The starting design is an 89-residue minibinder with three helices, modelled against a DUF4326 domain-containing protein.

Target sequence, possibly a single domain of the protein: MNRCRAVNLNKEPCDVVVMRPSKWGNPFPLRREEDREVVLDKYKNWLTEQIRTGNLTREDFKELEGKRLGCCCKPKLCHADILSYVANKLFEPSLDKLFDI

Starting binder: SIEKEFKRLAKKAIPLVRELMLLKIAIPLQPDSEKEFKKTLEEFDKQLKEFLEIFIRYYIKGEPPTKKDIKKLKKLIKEFEKNIKILRQ

The binder's first helix lies across the target, setting L22 and I25 against a hydrophobic patch that includes target I51, F61, V86 and L90. The first and second helices together hold the target's C-terminal stretch, from L95 to I101, while the binder's own C-terminus reaches target R52 and T53.

All structures and binding effects here, however plausible, are computed rather than measured. Each mutant is made from the best design so far, called the parent, and its swaps are kept only if predicted binding improves.

## Mutant 1: L87F

Binder L87, in the third helix, hydrogen-bonds to target R52 through its backbone. In the model, L87F appears to be neutral. Phenylalanine keeps that bond, which needs no particular side chain. Elsewhere, binder E19 gains contacts while binder Q30 and R88 lose hydrogen bonds.

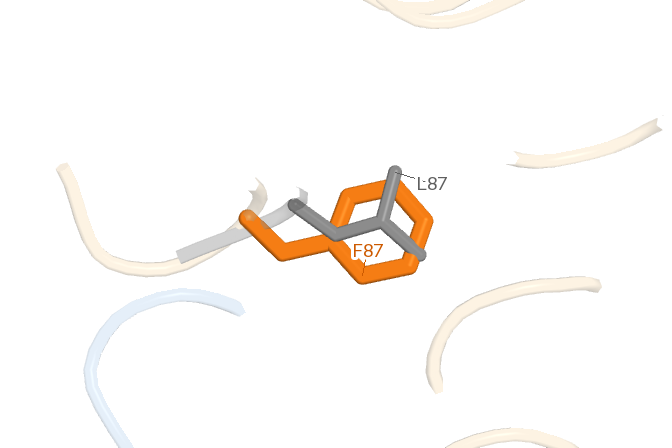
L87F, with no target residue near enough to draw; close-ups show the old side chain in gray, the new in orange and target residues in blue. In every panel, a dashed line is a polar contact in that particular model; a bond that most other predictions lack is treated as absent in the text.

## Mutant 2: F55M

Binder F55, in the second helix, rests against target L98, F99 and I101. Against the parent, F55M likely ties on predicted binding. Methionine only grazes target L98, so neighboring binder residues may hold this stretch well enough without the ring.

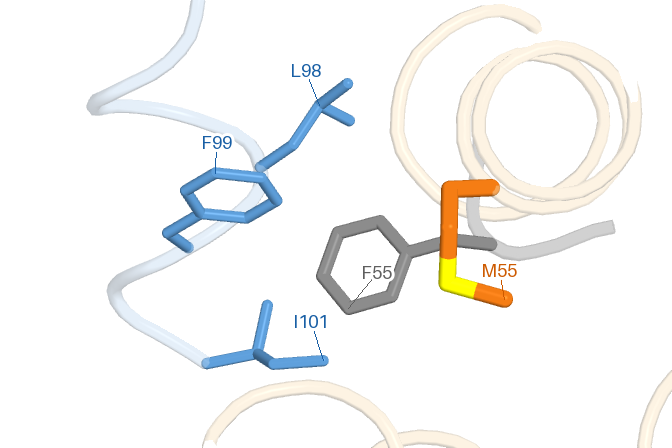
F55M beside target L98, F99 and I101.

## Mutant 3: I27D

Binder I27, in the first helix, just brushes target T48 and R52. With I27D, the mutant is expected to match the parent. Aspartate forms a salt bridge with target R52, but hydrogen bonds from binder Q30, L87 and R88 are lost, perhaps cancelling the gain.

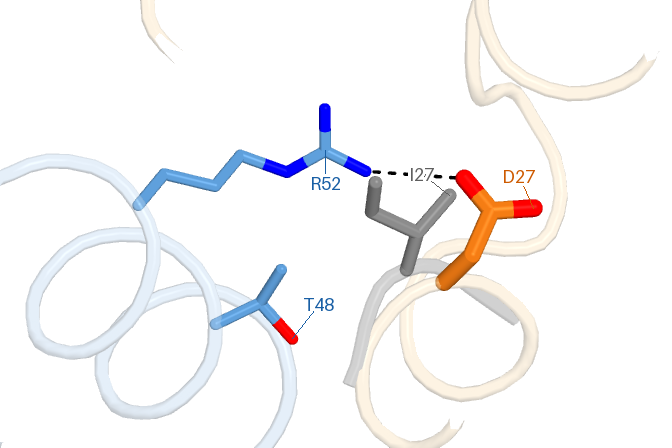
I27D beside target T48 and R52.

## Mutant 4: L22I/R88N

Binder L22 nestles among target I51, T57, F61 and L90, while binder R88 hydrogen-bonds to the backbone of target R52 and T53. L22I/R88N appears to compromise modelled binding severely. The mutant cannot be placed reliably on the target, and either swap, or both, could be responsible.

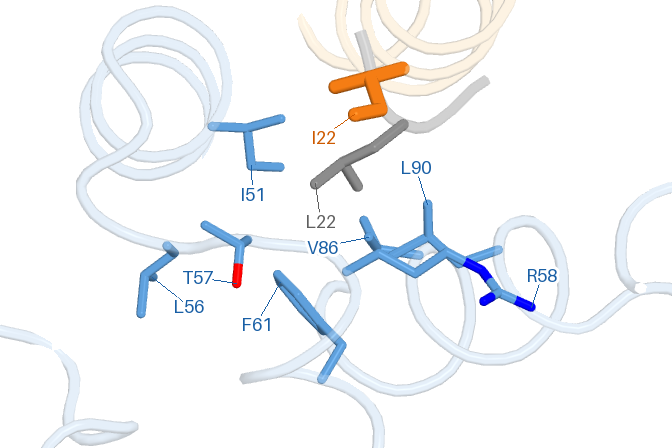
L22I among target residues including I51, T57, F61 and L90.

## Mutant 5: E3K/R18K

In the first helix, binder E3 makes no lasting contact. Binder R18 forms salt bridges with target D96 and D100 and touches target F99 and the like-charged R58. E3K/R18K is predicted to tie with the parent. Lysine stays beside target R58 and keeps the bridge to D96, suggesting that the lost bridge to D100 is dispensable.

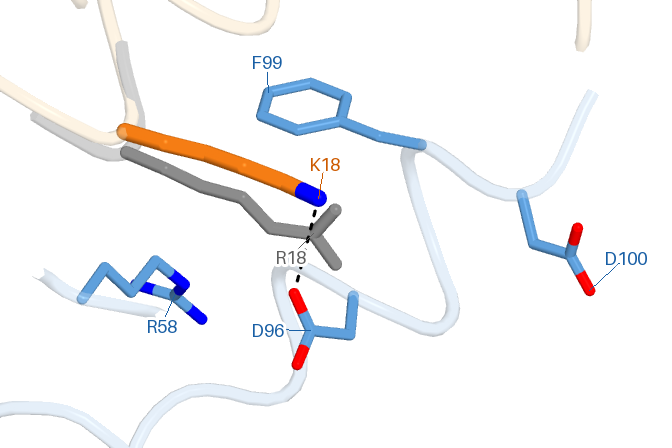
R18K with target R58, D96, F99 and D100.

## Mutant 6: K11G

Binder K11, in the first helix, leans on target I101. If K11G is made, computed binding stays about level with the parent's. Glycine gives up the contact, which probably contributes little at this edge of the interface.

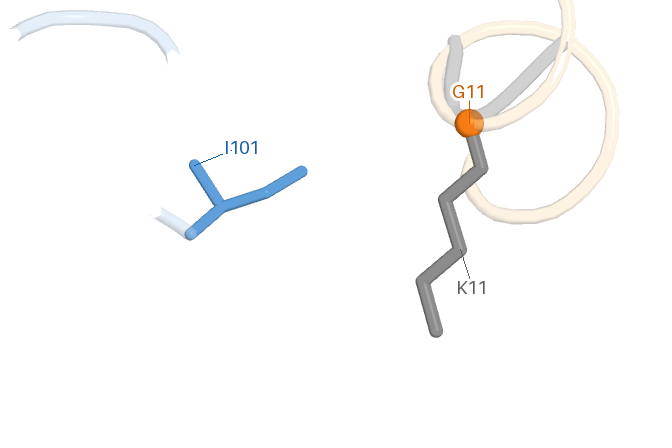
K11G near target I101.

## Mutant 7: A26L/Y59N

Binder A26, in the first helix, touches target I51 and makes a backbone hydrogen bond to target T48. Binder Y59, in the second, meets target I101. In the model, A26L/Y59N weakens binding greatly. No dependable bound arrangement emerges. Leucine may be too large for alanine's place, though losing the tyrosine could also matter.

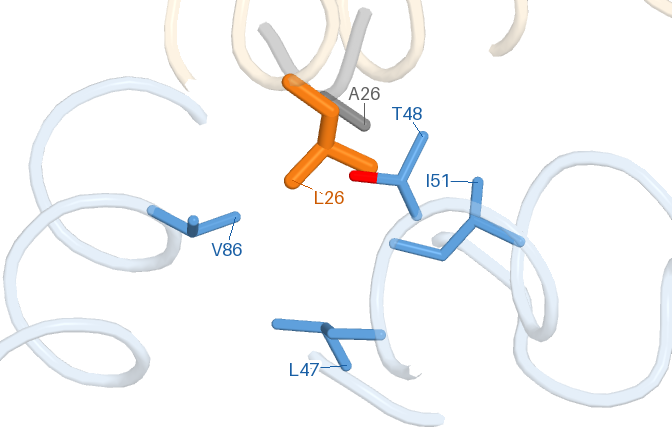
A26L with target L47, T48, I51 and V86.

## Mutant 8: L22V

This swap changes only binder L22, the neighbor of target I51, T57, F61 and L90. Against the parent, L22V likely loses on predicted binding. Valine retains target I51 and L90 and picks up R58, but no longer reaches T57 or F61. Leucine's length seems to matter, and β-branched residues such as valine and isoleucine also suit a helix less well.

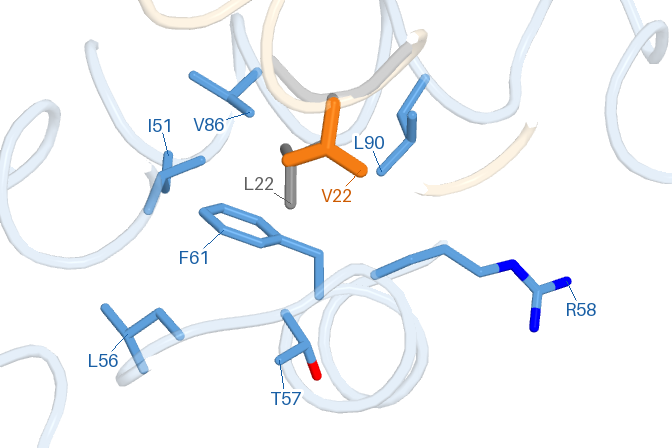
L22V among target residues including I51, T57, R58, F61 and L90.

## Mutant 9: Q89K

Q89, the binder's last residue, makes only glancing contact with target R52. With Q89K, the mutant is expected to outperform the parent, and it becomes the new parent. Lysine lies against target E49, R52 and T53, forming a salt bridge with E49 and a backbone-to-backbone hydrogen bond with R52. These gains probably outweigh repulsion from that nearby arginine.

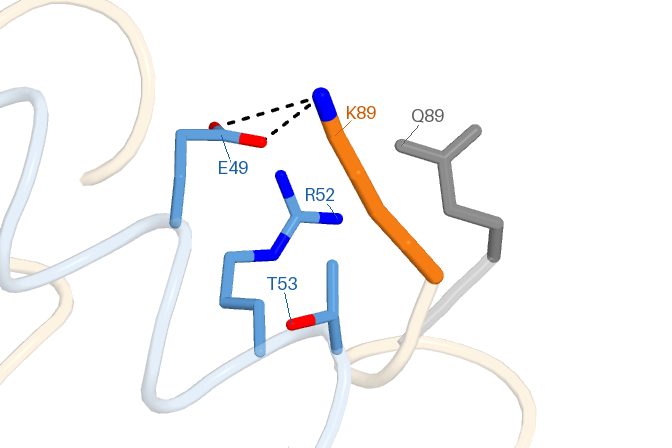
Q89K with target E49, R52 and T53.

## Mutant 10: F37W

Binder F37, in the second helix, presses against target R52. F37W appears to compromise modelled binding. Tryptophan still touches that arginine, but binder K89 loses its salt bridge to target E49, and binder Q30 its hydrogen bond to target N45. The larger ring may disturb the surrounding fit.

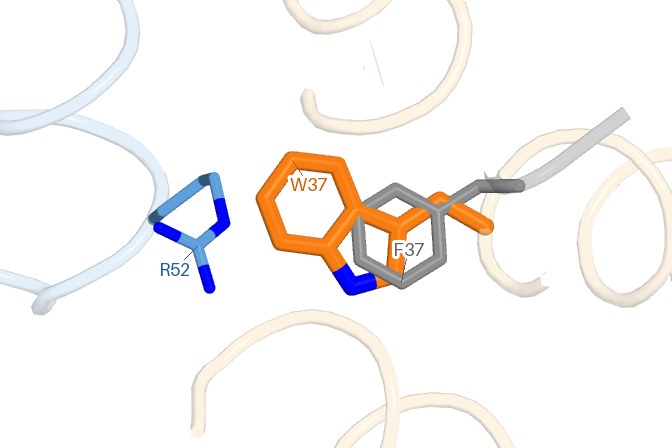
F37W beside target R52.

## Mutant 11: I56M

Binder I56, in the second helix, contacts target L98. I56M likely ties with the parent on computed binding. Methionine merely skims the leucine. As at binder position 55, looser packing against the target's tail seems tolerable.

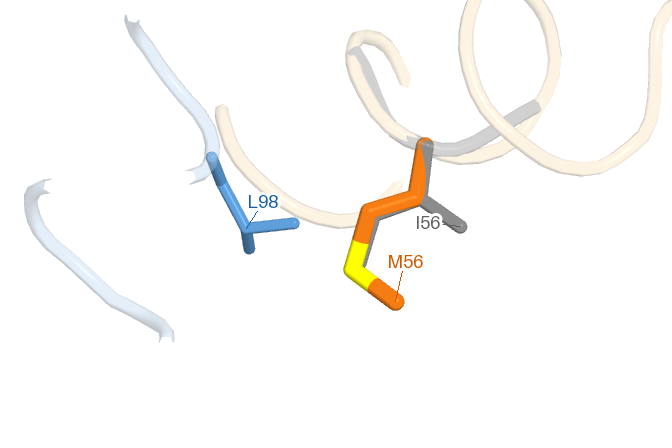
I56M beside target L98.

## Mutant 12: R18H/Q30V

Binder R18 bridges to target D96 and D100 while sitting close to the positive target R58. Binder Q30, in the loop after the first helix, touches target N45 and T48 and hydrogen-bonds to the N45 backbone. With R18H/Q30V, the parent is predicted to be outperformed, so both swaps are carried forward.

Histidine gives up the salt bridges but stays against target R58 and F99. Valine keeps the contacts with target N45 and T48 without the hydrogen bond, and binder L29 now reaches target K44. A mostly uncharged histidine may relieve repulsion, or valine may settle the loop, but neither swap is tested alone.

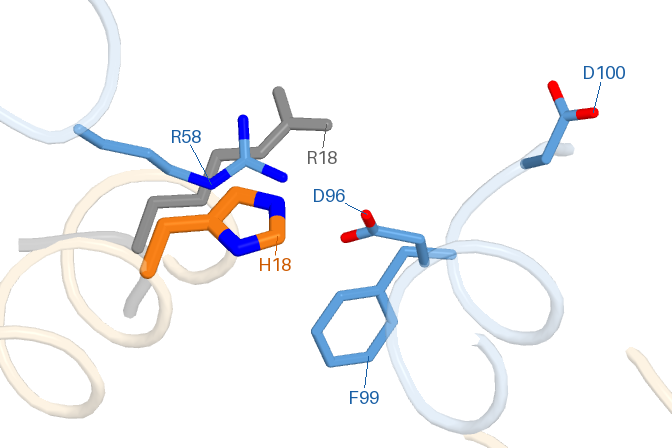
R18H with target R58, D96, F99 and D100.

## Mutant 13: K12E

Binder K12, in the first helix, has no persistent partner on the target. In the model, K12E appears to be neutral. Glutamate finds no partner either, which probably explains why reversing the charge matters so little.

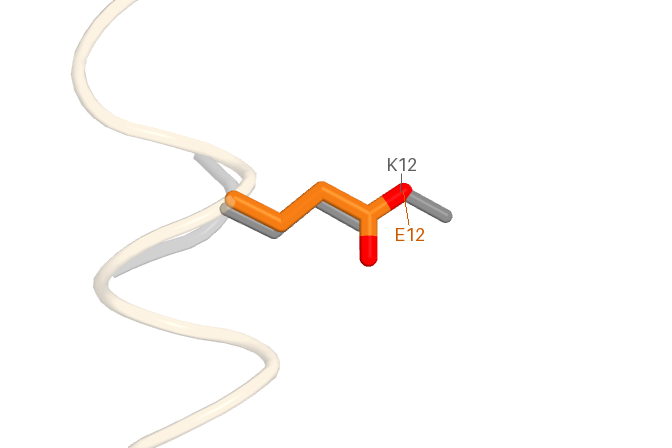
K12E, with no target residue close enough to show.

## Mutant 14: A26F

In the current parent, binder A26 sits against target T48 and I51, its backbone hydrogen-bonded to T48. A26F is predicted to lose to the parent by a wide margin. The model finds no trustworthy placement for the mutant. This time the position changes alone, and the likely explanation is that a ring cannot fit where the two helices approach so closely.

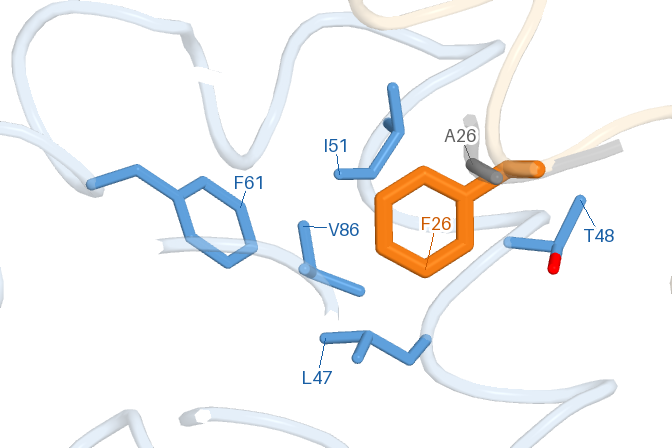
A26F with target L47, T48, I51, F61 and V86.

## Mutant 15: A26Y/F51M

Binder A26 faces target T48 and I51, and binder F51, in the second helix, touches target F99. If A26Y/F51M is made, the parent is expected to remain by far the better binder. The bound structure is too uncertain to read contacts from. Crowding at binder position 26 would fit the leucine, phenylalanine and tyrosine mutants alike, while the effect of F51M remains unknown.

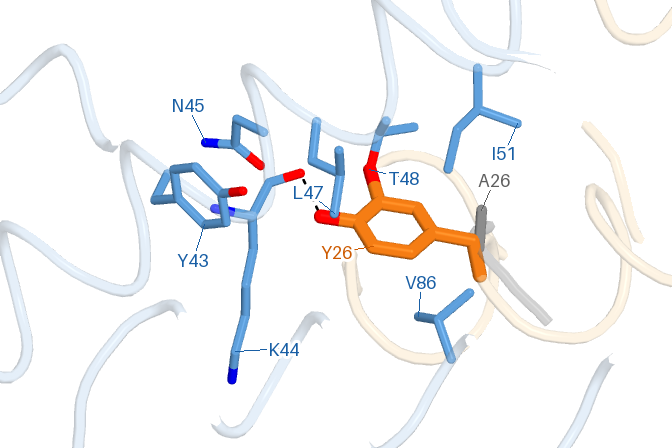
A26Y among target residues including K44, L47, T48 and I51.

## Mutant 16: L23Q

Binder L23, in the first helix, lies along target R52. L23Q appears to cut modelled binding sharply. Yet glutamine touches target I51 and R52 and hydrogen-bonds to the R52 backbone, although binder A26 loses its packing with target T48. The contacts do not explain so large a drop. One possibility is the cost of stripping water from a polar amide.

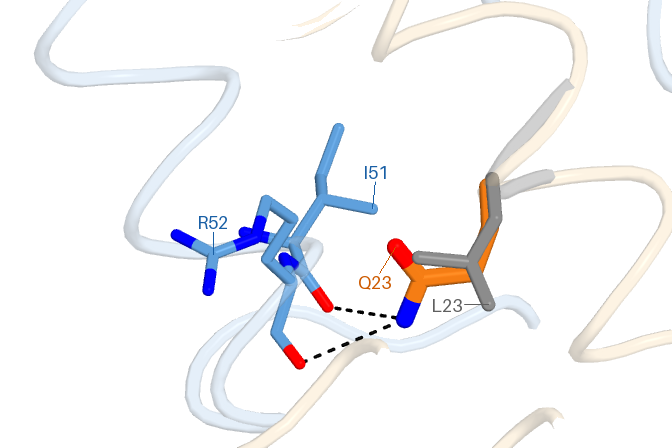
L23Q beside target I51 and R52.

## Mutant 17: S33L

Binder S33, early in the second helix, has no stable contact with the target. Against the parent, S33L likely wins on predicted binding, and the swap is kept. Leucine joins binder L23 and F37 around target R52, probably adding nonpolar cover for the arginine's long side chain. It may also favor the helix more than serine does.

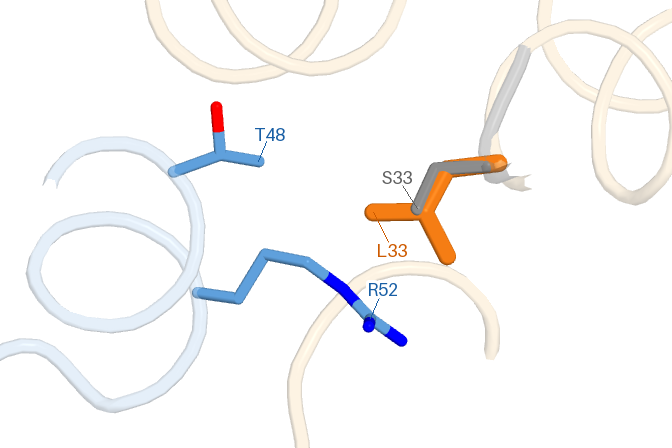
S33L with target T48 and R52.

## Mutant 18: G62N

Binder G62, in the loop after the second helix, does not engage the target. With G62N, the mutant is expected to match the parent. Asparagine makes no lasting contact either, so the interface probably has little stake in this position.

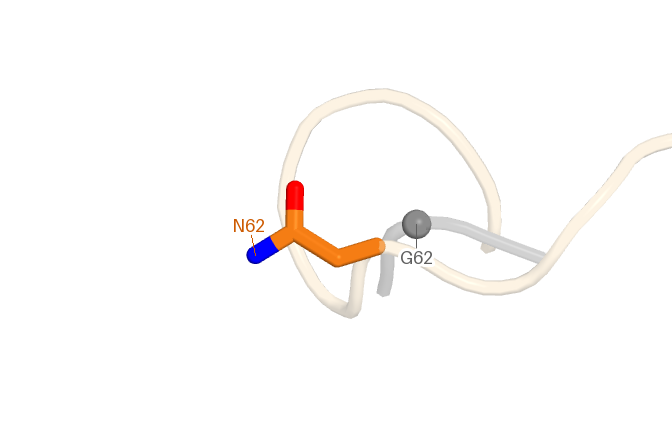
G62N, with no target residue within drawing range.

## What the predictions favor

The best design carries R18H/Q30V/S33L/Q89K. It is predicted to bind far better than the start, and its interface is modelled with confidence.

Final binder: SIEKEFKRLAKKAIPLVHELMLLKIAIPLVPDLEKEFKKTLEEFDKQLKEFLEIFIRYYIKGEPPTKKDIKKLKKLIKEFEKNIKILRK

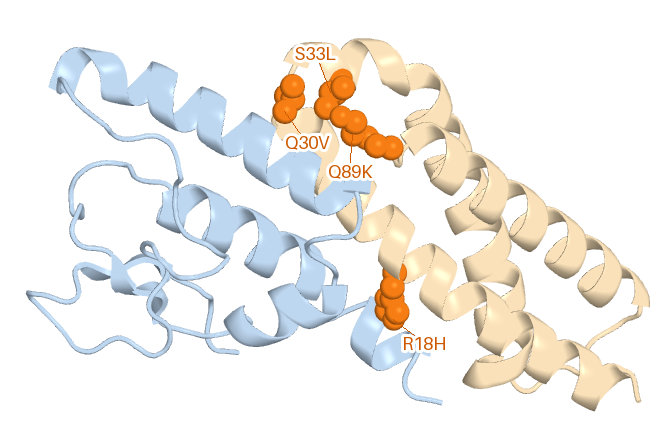
The final complex, with the target in pale blue, the binder in pale orange and the side chains that differ from the start as orange spheres.

The predictions favor a close, nonpolar fit along the binder's first helix: leucine at 22 to reach target F61, leucine at 23 against target R52, and a small alanine at 26 facing target T48 and I51. Around target R52, they also favor leucine at binder position 33, phenylalanine at 37, and a terminal lysine that pairs with target E49. Binder H18 and V30 are favored as a pair, with their separate contributions unresolved.

The target's tail is held by a broad hydrophobic surface, which tolerates methionine at binder position 55 or 56. Swaps away from the interface, at binder positions 12 and 62, offer no predicted gain, and a new salt bridge or hydrogen bond does not guarantee one. The binder changes to avoid, by these predictions, are bulk at 26, a polar glutamine at 23, a shorter β-branched side chain at 22 and tryptophan at 37.